Nanobody substitutions against a YcgL domain-containing protein

The target is a YcgL domain-containing protein: MQREEIKTKQAQGASFDTHIIANPANPREWIVLLKKGAGTSFFLVDQQEQVESFADLNGLIEELRLLGIKGAEIHL

The starting nanobody, numbered sequentially rather than by an antibody scheme, is: QLQLVESGGGLVQAGGSMRLSCAASRNIDIYTVGWHRQAPGKQRELVAKILLDMTYPADSVKGRFTISRDNTKNTVYLQMNSLKVEDTAVYYCAATEIISLDTYWGQGTQVTVSS

Nothing here is measured: all structures and binding effects are computational predictions.

1. We begin with K49→Y/Y56→F in the binder's CDR2, taking the starting design as the reference. K49 rests against target P24, and Y56 against target P24 and A25. When this pair is applied, contact with the target should weaken. The mutant cannot be placed reliably, so we have no new contacts to inspect. The target loop may need the flexible lysine or the tyrosine hydroxyl, but we cannot tell which. We keep the reference.

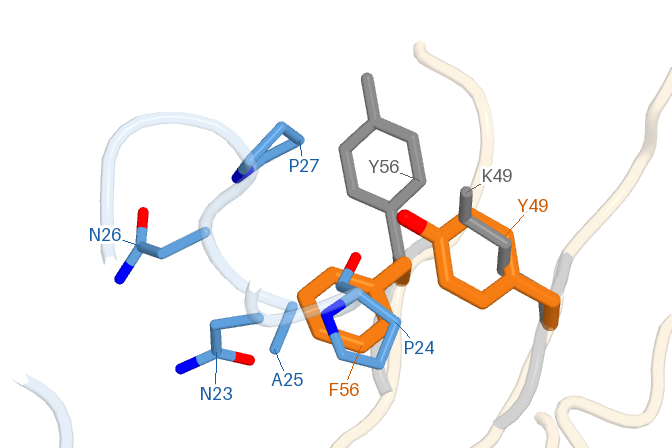
K49→Y/Y56→F overlaid on the starting pose near target P24 and A25, with old side chains gray, new ones orange and target residues blue. In every panel, a dashed line is a polar contact in that particular model; a bond that most other predictions lack is treated as absent in the text.

2. Next is T32→F/L52→Y. Binder T32, in CDR1, only grazes target P24, while L52, in CDR2, lies against target F43. With these substitutions, the modelled complex seems about as tightly bound. F32 now settles onto P24, and Y52 reaches target V45 and V51 as well as F43. The larger rings add contact without an evident net benefit, and neither is carried forward.

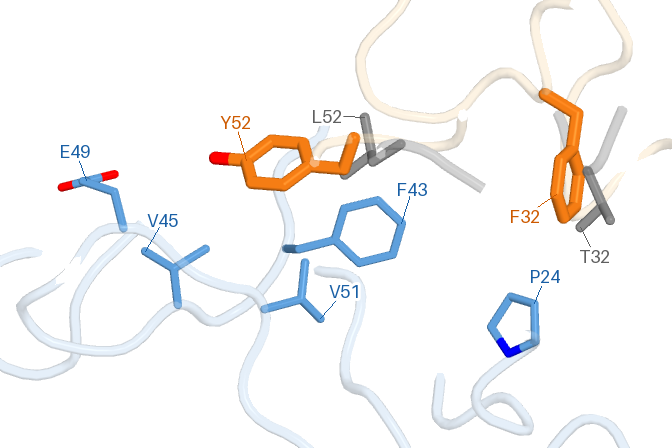
T32→F/L52→Y with target P24, F43, V45 and V51.

3. Now we take L52→Q alone, replacing the leucine that meets F43 on a target strand. The L52→Q mutant should bind the target more avidly than the reference. Glutamine keeps the F43 contact and adds target V51. Its methylene groups can pack while its amide remains compatible with water, which may suit a partly exposed site. This mutant becomes the reference.

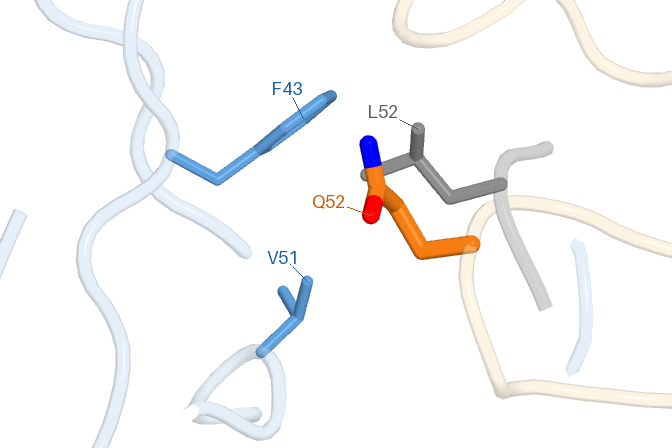
L52→Q with target F43 and V51.

4. One position along, D53→G removes a binder side chain that touches Q50 in a target loop. Predicted affinity after D53→G stands roughly level with that of the reference. Glycine makes no lasting contact with the target, which suggests that the aspartate's contact contributes little. The reference keeps D53.

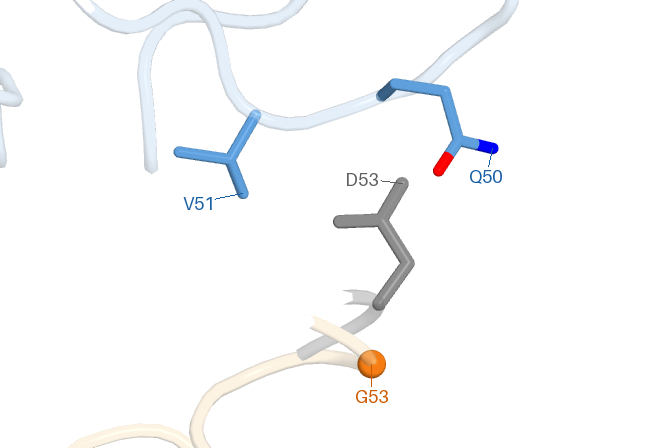
D53→G with target Q50 and V51.

5. Consider D29→Y/I99→R. Binder D29, in CDR1, just brushes target F43, while I99, in CDR3, sits against target strand residues H19, I21, L33 and H75. With this pair, the binder is predicted to bind far less tightly. No dependable bound arrangement emerges. A long, charged arginine plausibly fits badly among these rings and aliphatic side chains, though the substitution at 29 could also be responsible. We keep neither.

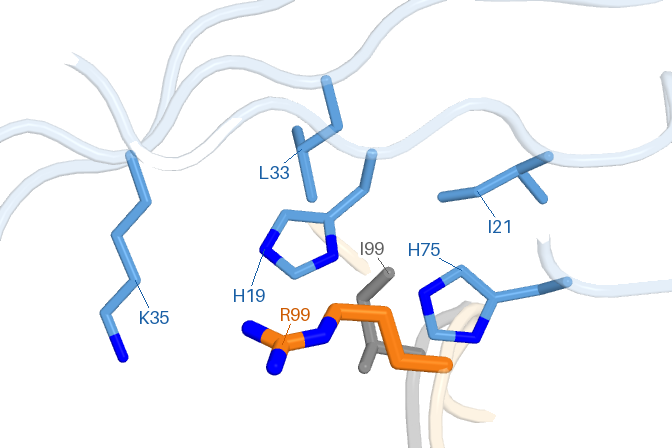
I99→R with target H19, I21, L33, K35 and H75.

6. Y56→W enlarges the CDR2 ring that, in the current reference, touches target A25. When it is applied, the hold on the target should persist about unchanged. Tryptophan covers target P24 and A25 and forms a hydrogen bond to the A25 backbone. That bond may merely replace one with water, leaving little net gain. We stay with Y56.

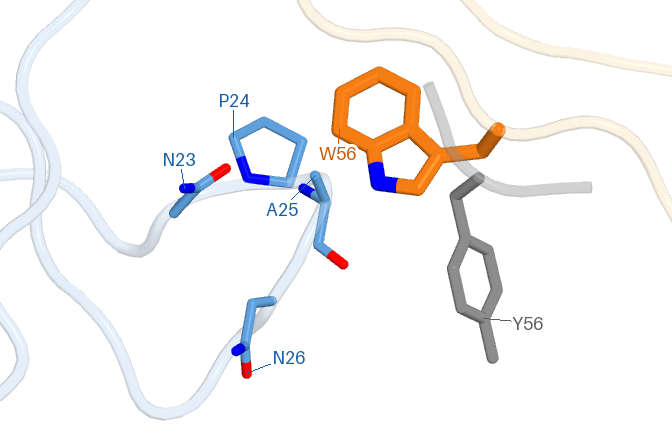
Y56→W with target N23, P24, A25 and N26.

7. L51→V shortens a CDR2 side chain that spans target P24 and F43. With L51→V, the modelled complex seems more loosely bound. The binder's valine retains P24 but loses F43, and in CDR3, I99 loses target I21 and H75. Leucine's extra reach probably bridges the target's loop and strand and helps seat the rest of the binder. L51 stays.

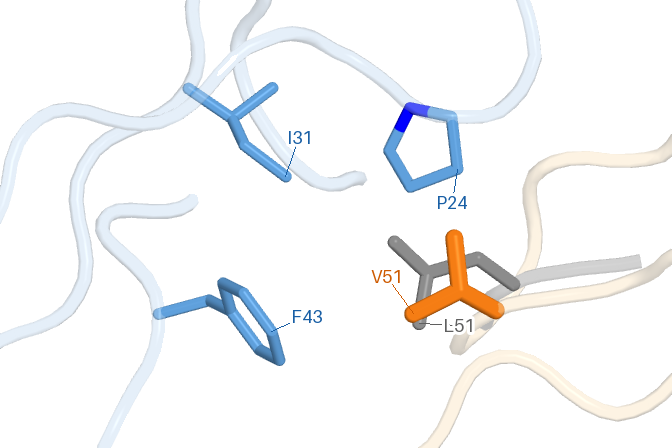
Binder L51→V with target P24, I31 and F43.

8. We turn to I30→W/I99→L. Binder I30, in CDR1, lightly contacts target L33, S41 and F43, and I99 meets target H19, I21, L33 and H75. This mutant should bind the target less avidly than the reference. W30 spreads across target L33, S41, F42 and F43, while L99 loses I21 and keeps its other partners. The bulky ring might disturb how CDR3 sits, but this pair cannot separate the two effects. The reference is unchanged.

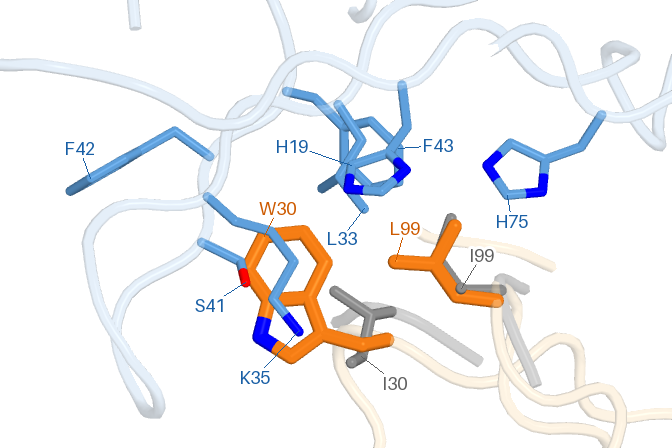
I30→W/I99→L with target H19, L33, S41, F42, F43 and H75.

9. Q52→Y/I99→Y puts rings in both CDR2 and CDR3. Binder Q52 touches target F43 and V51, and I99 occupies the patch around target I21 and L33. Computed affinity after these substitutions stands far below that of the reference. The mutant's placement is too uncertain to assign contacts. Tyrosine may be too large for the site at 99, as arginine may be, although neither is tested alone there. Both substitutions are set aside.

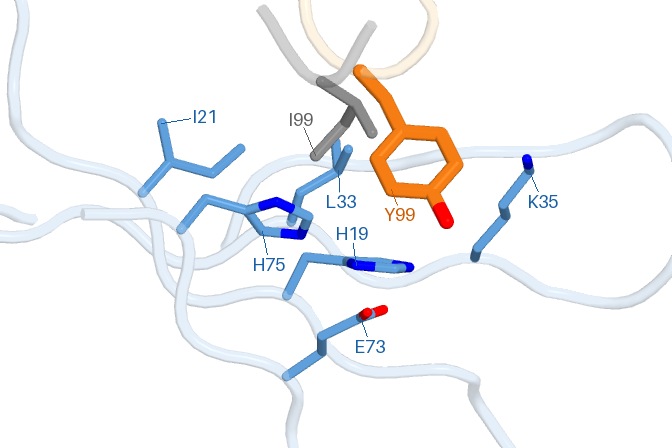
I99→Y with target H19, I21, L33, K35, E73 and H75.

10. Next comes D53→Q/L101→R. Binder D53 lies against target Q50, while L101, in CDR3, has no consistent partner on the target. With this pair, the binder appears in the prediction to bind more tightly. Q53 keeps Q50 and hydrogen-bonds to the backbone of target V51, and R101 bonds to the backbone of target L76. Both are long side chains with hydrogen-bond donors, likely well suited to exposed loop backbone, but we cannot divide the credit. Both enter the reference, joining Q52.

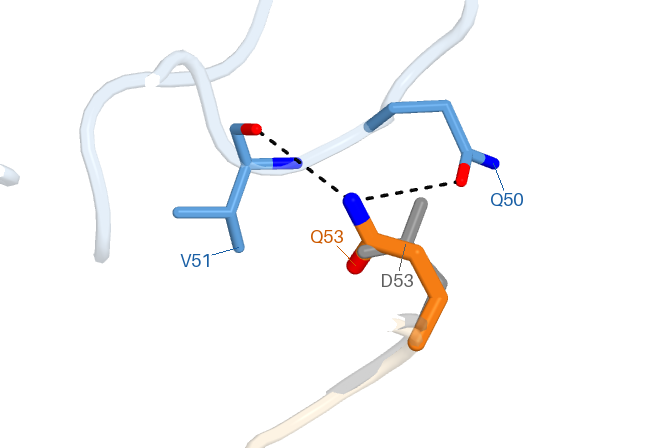
D53→Q with target Q50 and V51.

11. M54→L changes a CDR2 residue that touches target N23, I31 and V51. When M54→L is applied, the hold on the target should strengthen. Leucine touches only V51, so the contacts do not explain the gain. One possibility is that it gives up less freedom on binding than the more flexible methionine. We carry L54 forward in the new reference.

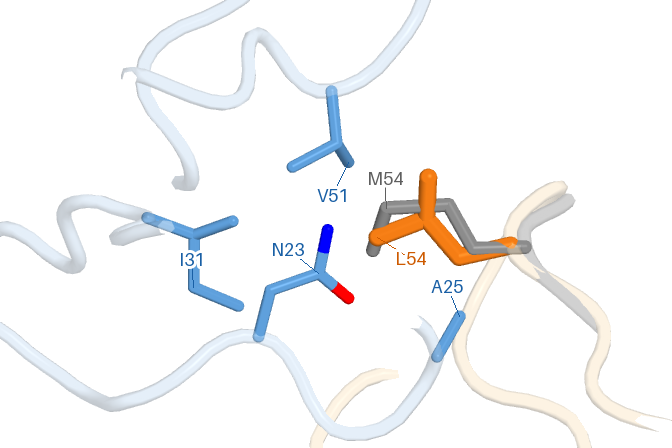
M54→L with target N23, A25, I31 and V51.

12. Back in CDR1, I30→T puts a smaller, polar residue where isoleucine now rests on target F43. With I30→T, the modelled complex seems about as tightly bound. Threonine still meets F43, suggesting that a small side chain supplies enough surface here. The reference retains I30.

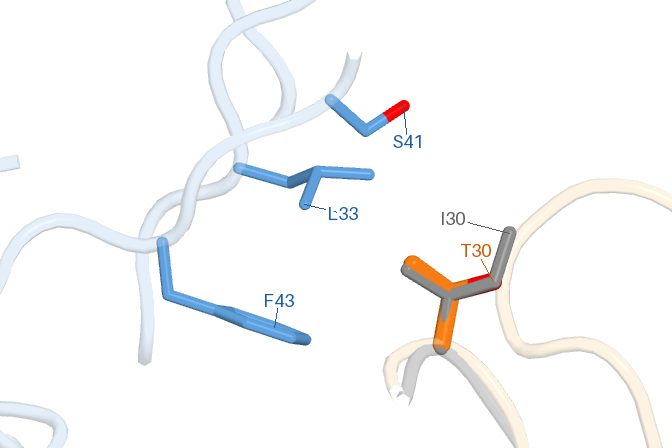
I30→T with target L33, S41 and F43.

13. D29→I/Q52→I makes two polar binder positions hydrophobic. D29 skims target F43, and Q52 lies against target F43 and V51. This mutant should bind the target far less avidly than the reference. The isoleucines keep the same partners, so contacts alone offer no explanation. The charge at 29 or the amide at 52 may matter for solvation or loop shape. Neither substitution is kept.

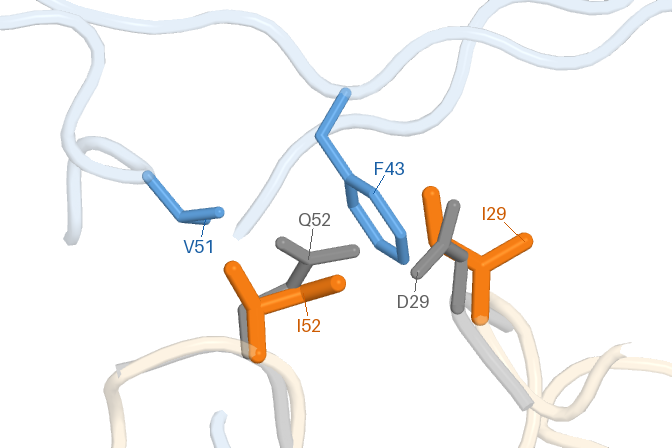
D29→I/Q52→I with target F43 and V51.

14. L54→Q introduces an amide where the binder's leucine meets target V51. Predicted affinity after L54→Q stands far below that of the reference. Q54 touches V51 and hydrogen-bonds to its backbone, and binder I98 gains target P24. However, binder Q53 loses its own bond to that backbone, along with its packing against target Q50 and V51. The glutamines seem to compete for one site, whereas a nonpolar residue at 54 leaves it to Q53. We keep L54.

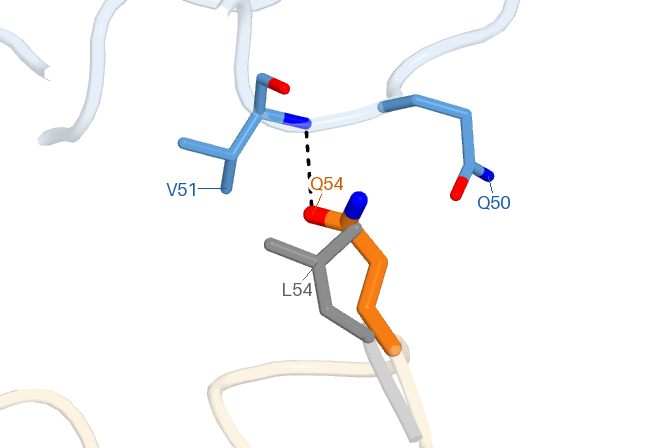
L54→Q with target Q50 and V51, the reference binder overlaid on the mutant's pose.

15. Here is I99→L on its own, at the CDR3 position facing target H19, I21, L33 and H75. With I99→L, the binder is expected to bind about as tightly. Leucine preserves all those partners, although binder I98 loses target F43. The site apparently accepts either aliphatic isomer. That points toward W30 as the trouble in mutant 8, though the background differs. I99 stays in the reference.

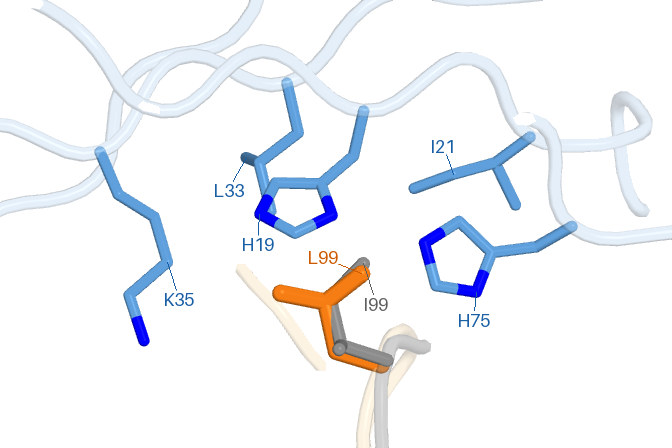
I99→L with target H19, I21, L33, K35 and H75.

16. Q52→Y, by itself, replaces the binder glutamine lying against target F43 and V51. When it is applied, contact with the target should weaken. Tyrosine reaches the same residues, so simply touching them is not enough. A slim, flexible, polar side chain probably suits this spot better than a ring or a branched hydrocarbon, in keeping with the other mutants at 52. We retain Q52.

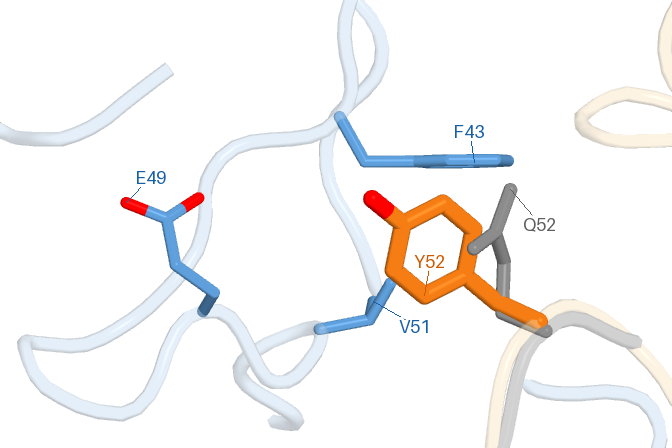
Q52→Y with target F43, E49 and V51.

The best design in the series carries L52→Q/D53→Q/M54→L/L101→R. It is predicted to bind far better than the start, and its interface is modelled with confidence.

Its sequence is: QLQLVESGGGLVQAGGSMRLSCAASRNIDIYTVGWHRQAPGKQRELVAKILQQLTYPADSVKGRFTISRDNTKNTVYLQMNSLKVEDTAVYYCAATEIISRDTYWGQGTQVTVSS

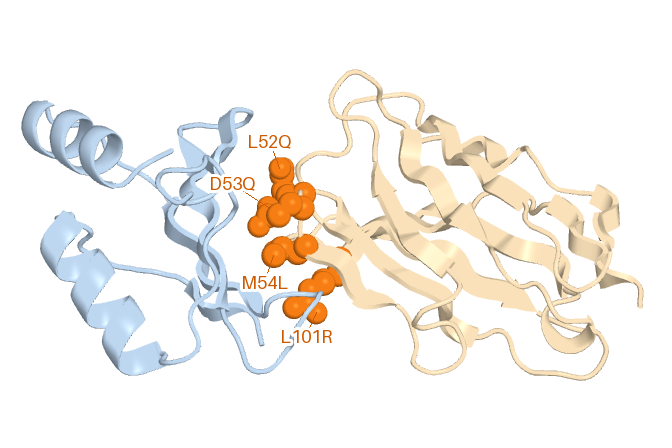
The whole final complex, with the target pale blue, the binder pale orange and the side chains of L52→Q/D53→Q/M54→L/L101→R as orange spheres.

So what does this target want from a binder? On its strands, the predictions favor medium-sized aliphatic side chains. Isoleucine or leucine at binder position 99 covers target H19, I21, L33 and H75, and I98 lies on target I21 and F43. Binder L51 bridges F43 and the loop residue P24, a span that valine fails to make. Along that loop, binder K49 bonds to the P24 backbone, and tyrosine or tryptophan at 56 covers target A25.

Around target Q50 and V51, the predictions favor glutamine at binder position 52 and leucine at 54. They also favor Q53 and R101, tested only as a pair, which bond to the backbones of target V51 and L76 respectively.

They argue against glutamine at 54, tyrosine in place of Q52, and the K49→Y/Y56→F pair. Arginine or tyrosine at 99, tryptophan at 30 and replacement of D29 also look risky, although each appears only alongside another substitution. Added contact alone is a poor guide: in these models, a larger ring or a new hydrogen bond often brings no gain, and can come at a neighbor's expense.